# Notebook: a nanobody against ribosomal protein S20

The target is 30S ribosomal protein S20 from Mycoplasmoides, and the binder is a nanobody. Residues are numbered sequentially along each chain as shown.

Target sequence: MANIKSNAKSAERARAARTVHKAEKSYLRNRIKEAKATGNSDKVNLAFKALDSKASKGLIKKSTANRLKSRLAKHVNKMNSPQNNNQ

Starting binder sequence: QVQLQESGGGLVQPGGSLRLSCAASGSDIRDVSVGWYRQAPGKQREPVAISDFDGGIEYAEPVKGRFTISRDNAQNKVYLQMNSLKPEDTAVYYCWLDDLIVLRESWGQGTQVTVSS

Predicted complex (target, then binder):
């Protein structure tokens, strides 16, 4: 009885953690999508906040968050460059 | 420009093993989601194994416990170790890469895996 109850509780916690992880991944992807669609600095900052939040919760390493922020900024800046506007 | 090249496919007997390899260029796989999809004749392409950019790993139910996805960040390669192969695993296997930052999927040309007596 106790082992069965303990195993069910562990499985329940594992499922809940995966559900939260999926939701935060979808939110992050949407923030990045909006930032790229608009080139808007406010939308870029929302994406940065989402990455920093994920790192602060321990869901990704801070170094990963920093690399993704740097790459997003570079991509948006390249997109907004006068030379690239002809594309 | 991201390019993906698969290798390691072939003919193998049921119960056998194969290791697929995917060499990526034009993107650092450390920062992207990578994975393997497969397409059997007359069927839609379906996900097999996904390694997300945040470290999450997902497997399709038919392959859980038999297939293992892994990365070699230093060589910029993705692998799929396929054990206990069954005839229903016969398909063209495609390497897949999804760069969250540029919002672009990339696909390899595919490698044939055939599991037959």
């Amino acid at each position: 009885m106790a082992n069965i109850k303990s195993n069910a509780k562990s499985a329940e916690r594992a499922r809940a953690a995966r559900t939260v992880h999926k939701a935060e991944k979808s939110y992050l992807r949407n923030r990045i999508k909006e930032a790229k669609a608009t080139g808007n600095s406010d939308k870029v900052n929302l994406a940065f906040k989402a990455l920093d939040s994920k790192a602060s919760k321990g869901l990704i390493k801070k170094s990963t968050a920093n690399r993704l922020k740097s790459r997003l900024a570079k991509h948006v800046n390249k997109m907004n460059s006068p030379q690239n506007n002809n594309q | 420009q991201v390019q993906l090249q698969e290798s390691g496919g072939g003919l193998v007997q049921p119960g056998g093993s194969l290791r697929l390899s995917c060499a990526a260029s034009g993107s650092d796989i450390r920062d992207v989601s990578v994975g393997w999809y497969r397409q059997a004749p007359g069927k839609q392409r379906e996900p097999v194994a996904i390694s997300d950019f945040d470290g999450g790993i997902e497997y399709a139910e038919p392959v859980k416990g038999r297939f293992t996805i892994s990365r070699d960040n230093a060589q910029n390669k993705v692998y799929l170790q396929m054990n206990s192969l069954k005839p229903e695993d016969t398909a063209v296997y495609y390497c897949w890469l999804d760069d969250l930052i540029v919002l672009r999927e990339s696909w390899g040309q595919g490698t044939q895996v055939t599991v037959s007596s």

All structures and outcomes below are computed, not measured, and real binding in an experiment could turn out differently.

## Step 1: Ile101Asp

Variant Ile101Asp, scored against the template (here the starting design): a predicted loss in affinity. Position 101 is in the binder's CDR3. Its isoleucine lies against the target's Leu68, Arg71 and Leu72, while its backbone hydrogen-bonds to the target's Lys36. With aspartate, the model gives no placement firm enough to read contacts from. A likely reason is that a charged side chain is a poor replacement for a greasy one beside two leucines. The template keeps Ile101.

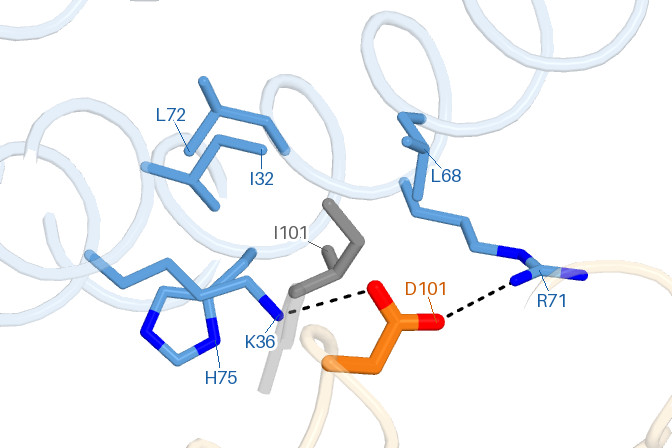
Close-up of Ile101Asp, with the old side chain in gray, the new one in orange and the target's Ile32, Lys36, Leu68, Arg71, Leu72 and His75 in blue. These views use one predicted model apiece and draw its polar contacts as dashes; the text counts only contacts that most of the models share.

## Step 2: Asp99Glu

The Asp99Glu variant has been scored against the template. Its predicted binding is judged worse. Asp99, also in CDR3, forms a salt bridge with the target's Arg71. Glutamate has the same charge on a longer side chain, yet the variant's pose is too uncertain to show whether the bridge survives. Since charge is unchanged, the extra length is the probable problem. Asp99 stays.

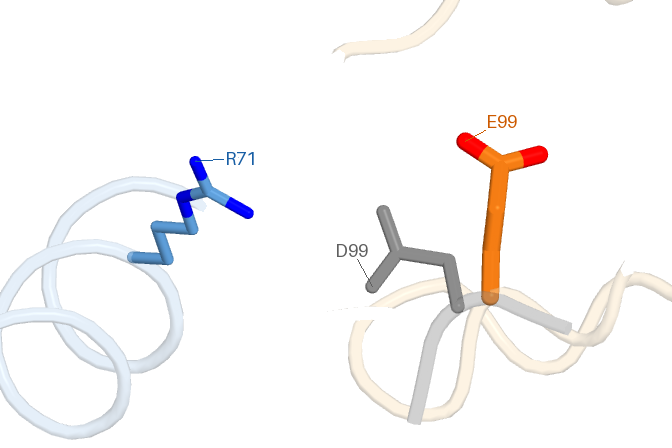
Close-up of Asp99Glu beside the target's Arg71.

## Step 3: Leu100Ile

The Leu100Ile change seems to help, according to the model. Position 100 is in CDR3, where the template's leucine packs against the target's Leu28, Arg29 and Ile32. Isoleucine touches the same three residues. The contact list therefore doesn't explain the gain; the two side chains are equally greasy and differ only in shape, so a slightly better fit is a reasonable guess. The template now carries Ile100.

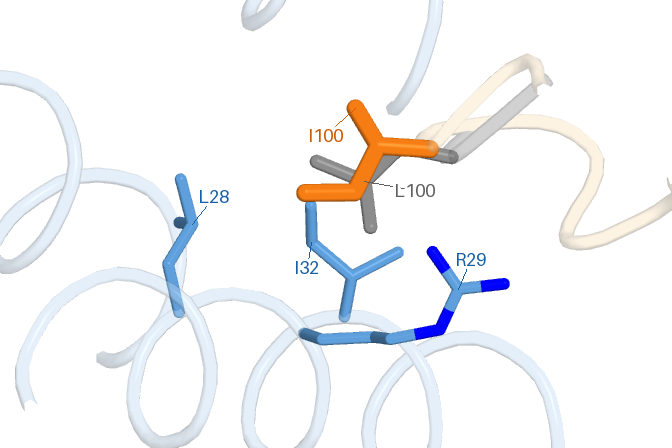
Close-up of Leu100Ile with the target's Leu28, Arg29 and Ile32.

## Step 4: Asp98Asn + Val102Pro

Introducing Asp98Asn + Val102Pro is predicted to lower binding to the target by a large margin. In the template, CDR3 residue Asp98 makes a salt bridge with the target's Arg29, and the backbone of Val102 hydrogen-bonds to the target's Lys36. No trustworthy pose emerges for the double variant. Asparagine has no charge to offer Arg29, and proline restricts the backbone, so either edit could plausibly do harm; this step can't divide the blame. Both edits are dropped.

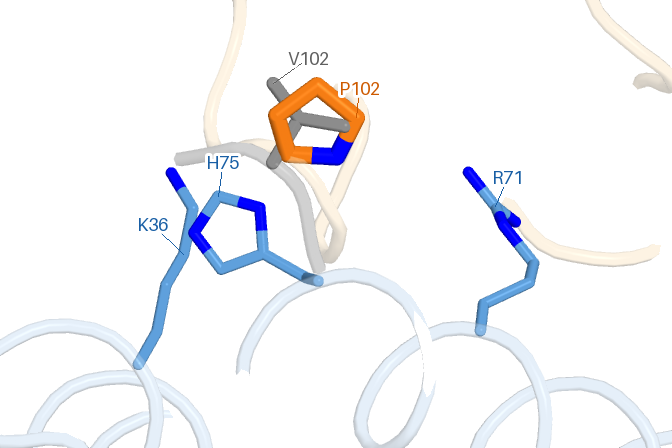
Close-up of Val102Pro with the target's Lys36, Arg71 and His75.

## Step 5: Arg30Tyr + Ile100Val

Should Arg30Tyr + Ile100Val be made, recognition of the target is predicted to deteriorate. Arg30, in CDR1, packs against the target's Arg67 despite the like charges; Tyr30 makes only slight contact there. In CDR3, Val100 still packs on the target's Ile32 but loses Leu28 and Arg29. Valine is smaller than isoleucine, which may account for the contacts lost at position 100. How much each edit contributes is unresolved, and the template keeps Arg30 and Ile100.

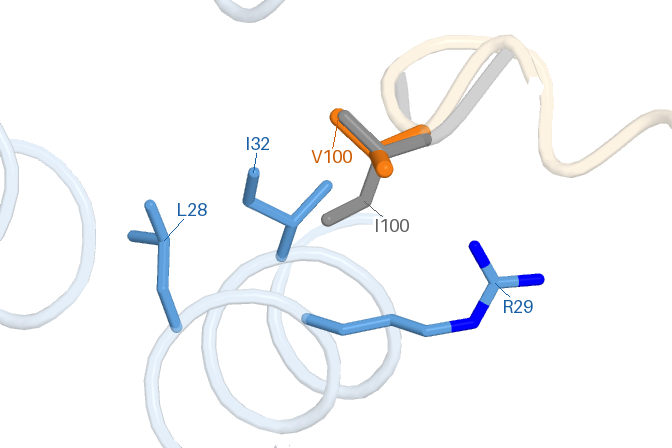
Close-up of Ile100Val with the target's Leu28, Arg29 and Ile32.

## Step 6: Asp98Asn

The Asp98Asn mutant is expected to bind the target less avidly than the template. Here the edit is tested alone. The template's Asp98 holds the target's Arg29 through a salt bridge, whereas Asn98 has only marginal contact with it. The two side chains are close in size, so the missing negative charge is the likeliest cause. The predicted loss is plain, though smaller than when Val102Pro came with it. Asp98 remains.

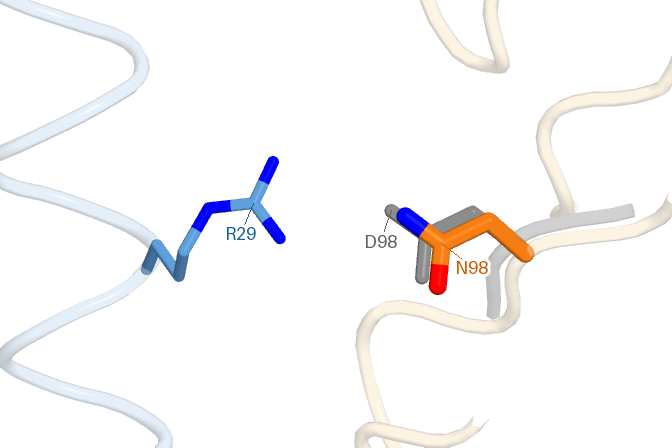
Close-up of Asp98Asn beside the target's Arg29.

## Step 7: Ile101Ser

Variant Ile101Ser, scored against the template: a predicted loss in affinity. Ser101 still packs on the target's Leu68 and gains a hydrogen bond to Arg71, but the packing on Arg71 and Leu72 disappears, as does the backbone hydrogen bond to Lys36. Nearby, the binder's Val102 picks up packing on the target's His75, while Ile100 loses Ile32. Serine is small and polar, so it probably can't fill the greasy space that isoleucine occupies. Ile101 stays in the template.

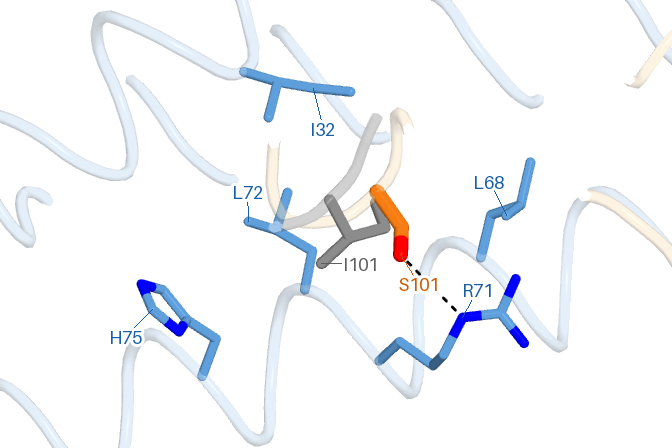
Close-up of Ile101Ser with the target's Ile32, Leu68, Arg71, Leu72 and His75.

## Step 8: Val102Pro + Arg104Ile

The Val102Pro + Arg104Ile variant has been scored against the template. Its predicted binding is judged far worse. Val102 contributes its backbone hydrogen bond to the target's Lys36, while Arg104, further along CDR3, has no lasting contact with the target. The variant's pose is unreliable. Proline's constraint on the backbone is again a plausible culprit, but Arg104Ile also removes a positive charge, and the pair can't be separated. Neither edit is kept.

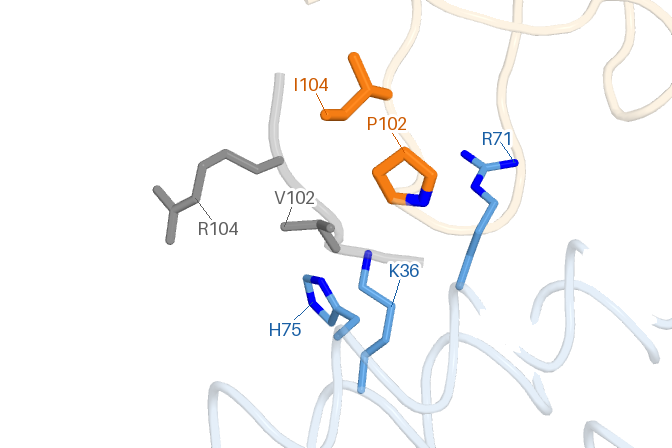
Close-up of Val102Pro and Arg104Ile with the target's Lys36, Arg71 and His75.

## Step 9: Asp98Gly + Ile101Phe

The Asp98Gly + Ile101Phe change seems to hurt, with a large predicted loss. Before the edits, Asp98 pairs with the target's Arg29, and Ile101 packs among Leu68, Arg71 and Leu72 of the target. The model can't place the variant with confidence. Glycine removes the side chain that pairs with Arg29, and phenylalanine is bulkier than isoleucine; either could contribute. The template retains Asp98 and Ile101.

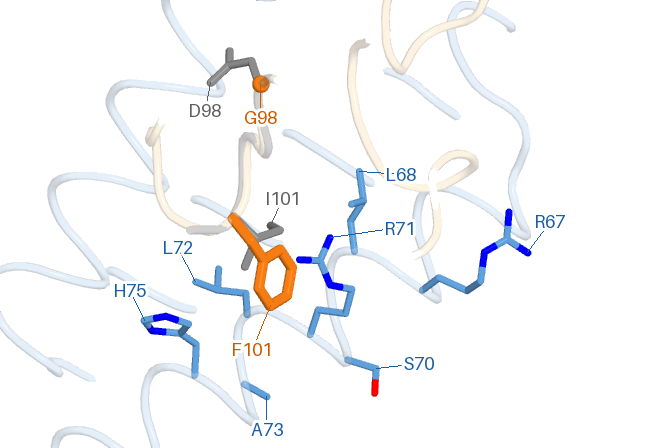
Close-up of Ile101Phe and Asp98Gly, the variant laid onto the earlier design's pose, with the target's Arg67, Leu68, Ser70, Arg71, Leu72, Ala73 and His75.

## Step 10: Ile100Glu

Introducing Ile100Glu is predicted to lower binding to the target greatly. Glu100 does form a salt bridge with the target's Arg29 and packs on it, but contact with the target's Leu28 and Ile32 is gone. The whole pose shifts too: the binder's Asp31 no longer packs on the target's Arg67, nor Leu103 on Lys33. The inference is that one new charge pair doesn't repay the loss of a greasy side chain here. Ile100 stays.

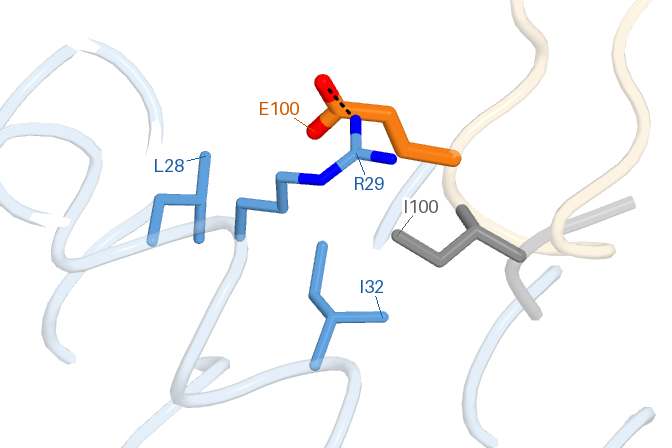
Close-up of Ile100Glu with the target's Leu28, Arg29 and Ile32.

## Step 11: Asp31Gln + Ile100Gln

Should Asp31Gln + Ile100Gln be made, predicted recognition of the target will deteriorate sharply. Asp31, in CDR1, has both a salt bridge and packing with the target's Arg67, and Ile100 packs on Leu28, Arg29 and Ile32. The variant yields no dependable pose. Glutamine is neutral where Asp31 was charged and polar where Ile100 was greasy, so both swaps look unfavorable, though their shares are unknown. The template is unchanged.

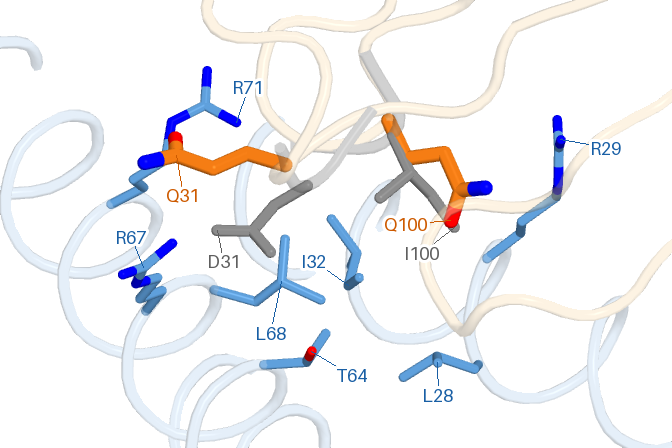
Close-up of Asp31Gln and Ile100Gln with the target's Leu28, Arg29, Ile32, Thr64, Arg67, Leu68 and Arg71.

## Step 12: Asp28Ser

The Asp28Ser mutant is predicted to bind the target more avidly than the template. Position 28 is in CDR1 and has no steady contact with the target before or after the edit. Changes appear elsewhere: the binder's Asp31 gains a hydrogen bond and packing with the target's Thr64 but loses its packing on Arg67, and Asp54 now packs on Ile60. How residue 28 would cause this isn't clear from the contacts. Ser28 joins Ile100 in the template.

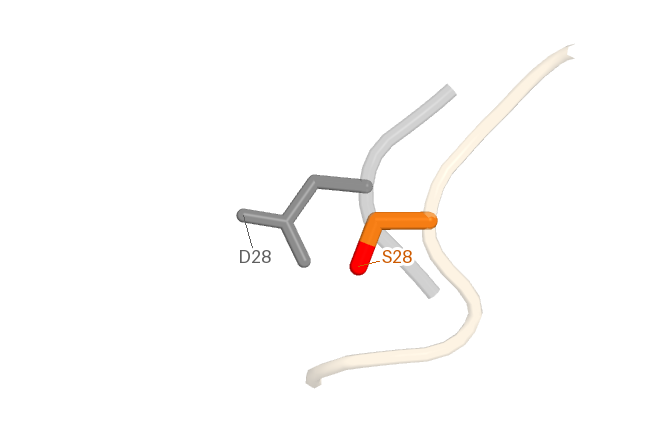
Close-up of Asp28Ser, where no target residue is close enough to be drawn.

## Step 13: Ile101Pro

Variant Ile101Pro, scored against the template: a large predicted loss in affinity. Ile101 supplies both greasy packing on the target's Leu68, Arg71 and Leu72 and a backbone hydrogen bond to Lys36. The proline variant has no pose clear enough to compare. Proline is rigid and smaller than isoleucine, so it may disturb both roles. Ile101 is retained.

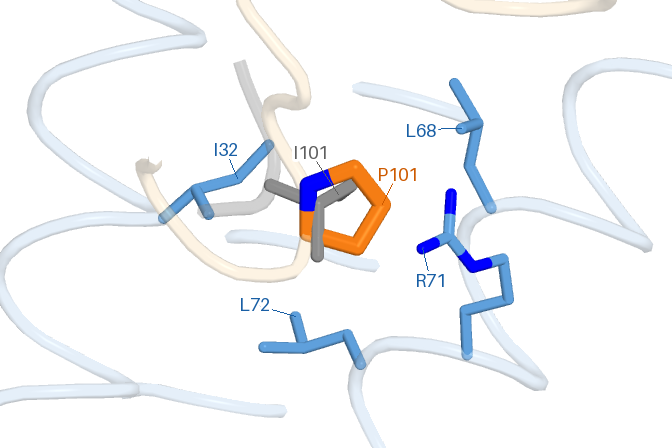
Close-up of Ile101Pro with the target's Ile32, Leu68, Arg71 and Leu72.

## Step 14: Leu103Gly

The Leu103Gly variant has been scored against the template. Its predicted binding is judged far worse. Leu103, near the end of the CDR3 contact stretch, packs on the target's Arg29, Lys33 and Lys36. Gly103 keeps only a faint touch on Lys36. Glycine has no side chain to cover the carbon-rich stems of these long basic residues, which probably explains the loss. The template keeps Leu103.

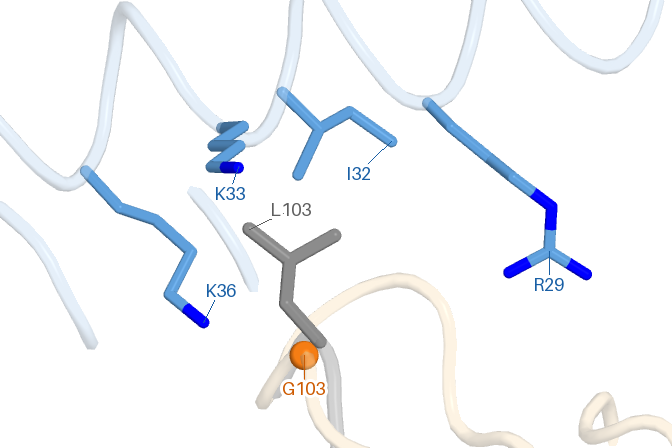
Close-up of Leu103Gly with the target's Arg29, Ile32, Lys33 and Lys36.

## Step 15: Gly56Asn + Val102Ala

The Gly56Asn + Val102Ala change seems to help, in the model's judgment. Gly56, in CDR2, has no steady target contact; Asn56 just reaches the target's Leu59. At position 102, alanine preserves the backbone hydrogen bond to Lys36. Elsewhere, the binder's Phe53 gains packing on the target's Ile60 and Thr64, while Asp31 moves its contacts from Thr64 back to Arg67. The extra Phe53 packing may matter, but credit can't be split between the edits. Both enter the template, alongside Ser28 and Ile100.

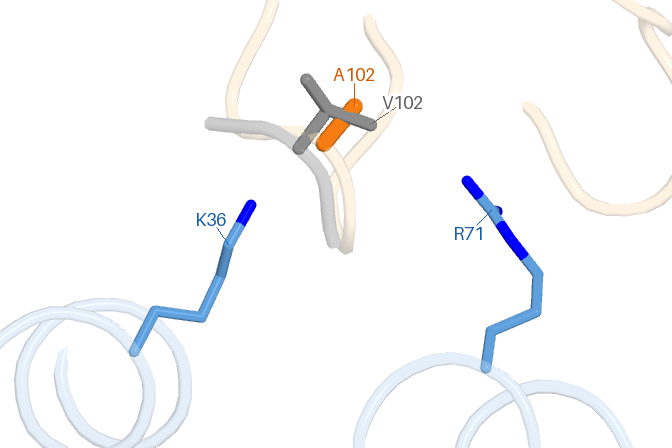
Close-up of Val102Ala with the target's Lys36 and Arg71.

## Step 16: Ala102Arg

Introducing Ala102Arg is predicted to lower binding to the target. The backbone hydrogen bond to the target's Lys36 survives, so that isn't the difference. What changes is the side chain: Arg102 brings a positive charge close to the target's Arg71, and repulsion between them is the likely cost. Ala102 remains in the template.

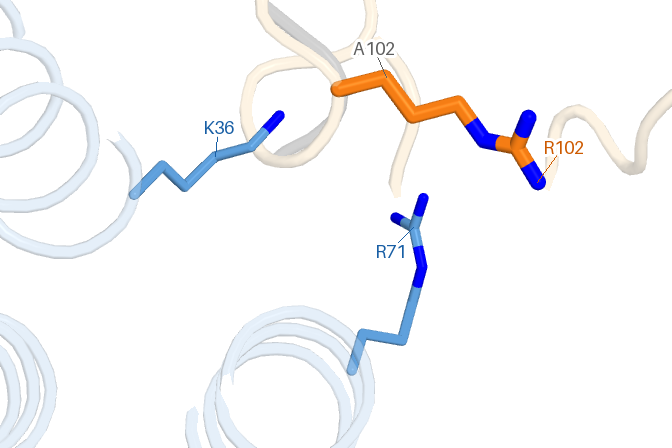
Close-up of Ala102Arg with the target's Lys36 and Arg71.

## Step 17: Asp99Gly + Ile101Val

Should Asp99Gly + Ile101Val be made, predicted recognition of the target will deteriorate markedly. The template's Asp99 bridges to the target's Arg71, and its Ile101 now packs on Ile32 as well as Leu68, Arg71 and Leu72. The variant's pose can't be trusted in detail. Glycine certainly gives up the charge, while valine is only a little smaller than isoleucine; still, their effects are not isolated. Neither edit is carried forward.

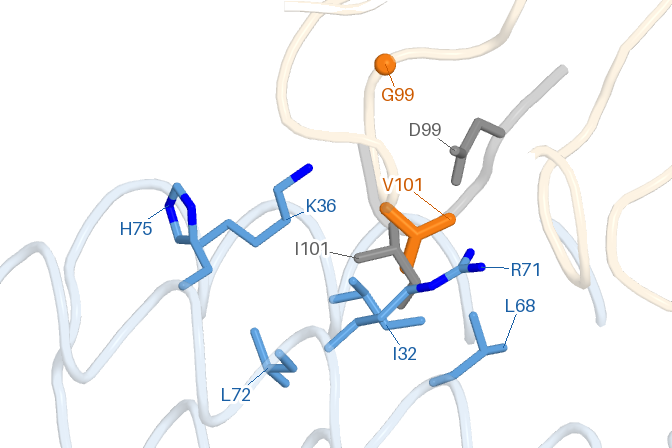
Close-up of Ile101Val and Asp99Gly with the target's Ile32, Lys36, Leu68, Arg71, Leu72 and His75.

## Step 18: Asp99Ile

The Asp99Ile mutant is expected to bind the target far less avidly than the template. This single edit replaces the acid that pairs with the target's Arg71 by a greasy, uncharged side chain. No reliable pose is available, but the loss of charge pairing offers a simple explanation. Asp99 stays.

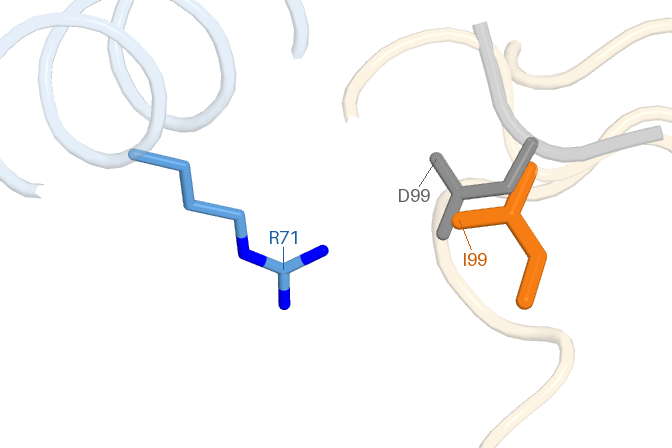
Close-up of Asp99Ile beside the target's Arg71.

## Step 19: Ile101Leu

Variant Ile101Leu, scored against the template: a large predicted loss in affinity. Leu101 keeps the backbone hydrogen bond to the target's Lys36 and the packing on Leu68, Arg71 and Leu72, losing only Ile32. Both side chains are greasy and similar in size, so their different shape may matter, but the contacts hardly account for so large a drop. Ile101 is kept.

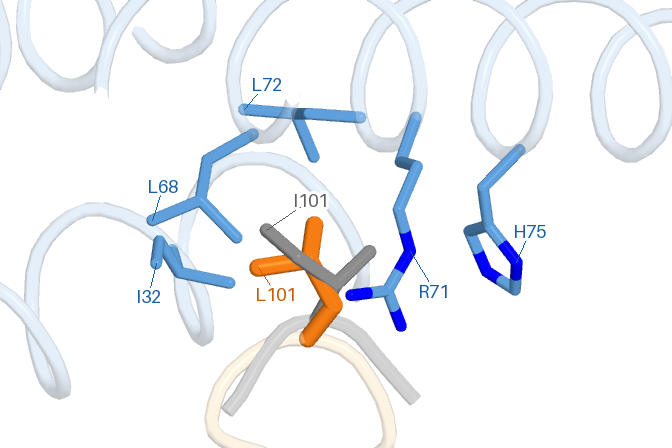
Close-up of Ile101Leu with the target's Ile32, Leu68, Arg71, Leu72 and His75.

## The best design

The overall best is the template from step 15, carrying Asp28Ser + Gly56Asn + Leu100Ile + Val102Ala. It is predicted to bind far better than the starting design, with moderate confidence in its modelled interface.

Final binder sequence: QVQLQESGGGLVQPGGSLRLSCAASGSSIRDVSVGWYRQAPGKQREPVAISDFDGNIEYAEPVKGRFTISRDNAQNKVYLQMNSLKPEDTAVYYCWLDDIIALRESWGQGTQVTVSS

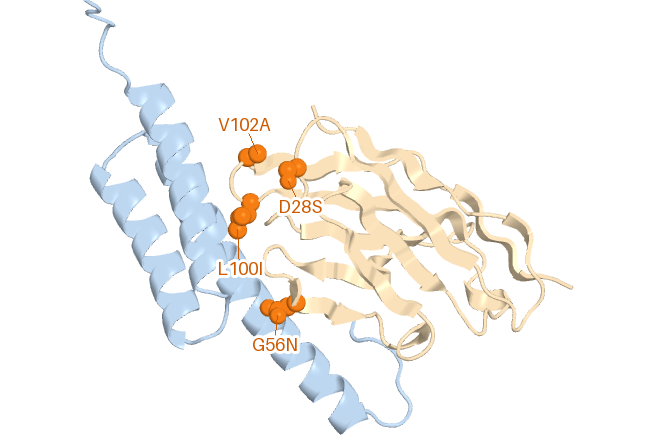
The whole final complex, with the target in pale blue, the binder in pale orange and the side chains that differ from the start as orange spheres.

## What this target wants from a binder

The predictions favor a CDR3 that alternates between acids and greasy side chains, matched to a target surface rich in arginine and lysine with leucine and isoleucine between them.

Positions 98 and 99 call for aspartate, facing the target's Arg29 and Arg71. Losing the charge is costly at both, and at 99 even the longer glutamate is disfavored. In CDR1, Asp31 pairs with the target's Arg67; its only replacement came alongside another edit, so its importance is likely rather than shown.

Positions 100 and 101 favor isoleucine. At 100, leucine is a workable second choice, while glutamate fails even with a new salt bridge. At 101, aspartate, serine, proline and leucine are all predicted to weaken binding. Position 103 needs a side chain with greasy bulk, such as leucine, and not glycine.

Position 102 serves mainly through its backbone bond to the target's Lys36. Small alanine is accepted, arginine is disfavored, and proline is best avoided, although it was tried only in pairs.

In CDR2, Asp52, Phe53 and Asp54 were never varied. Their modelled contacts, acids near the target's Lys25 and Lys61 and an aromatic ring over Ile60, Thr64 and Leu68, suggest keeping them. Serine at 28 is favored for reasons the contacts don't reveal, and asparagine at 56 has support only in combination with Ala102.

Above all, the predictions advise against adding positive charge near the target's arginines, or trading greasy contacts for polar ones at the center of CDR3.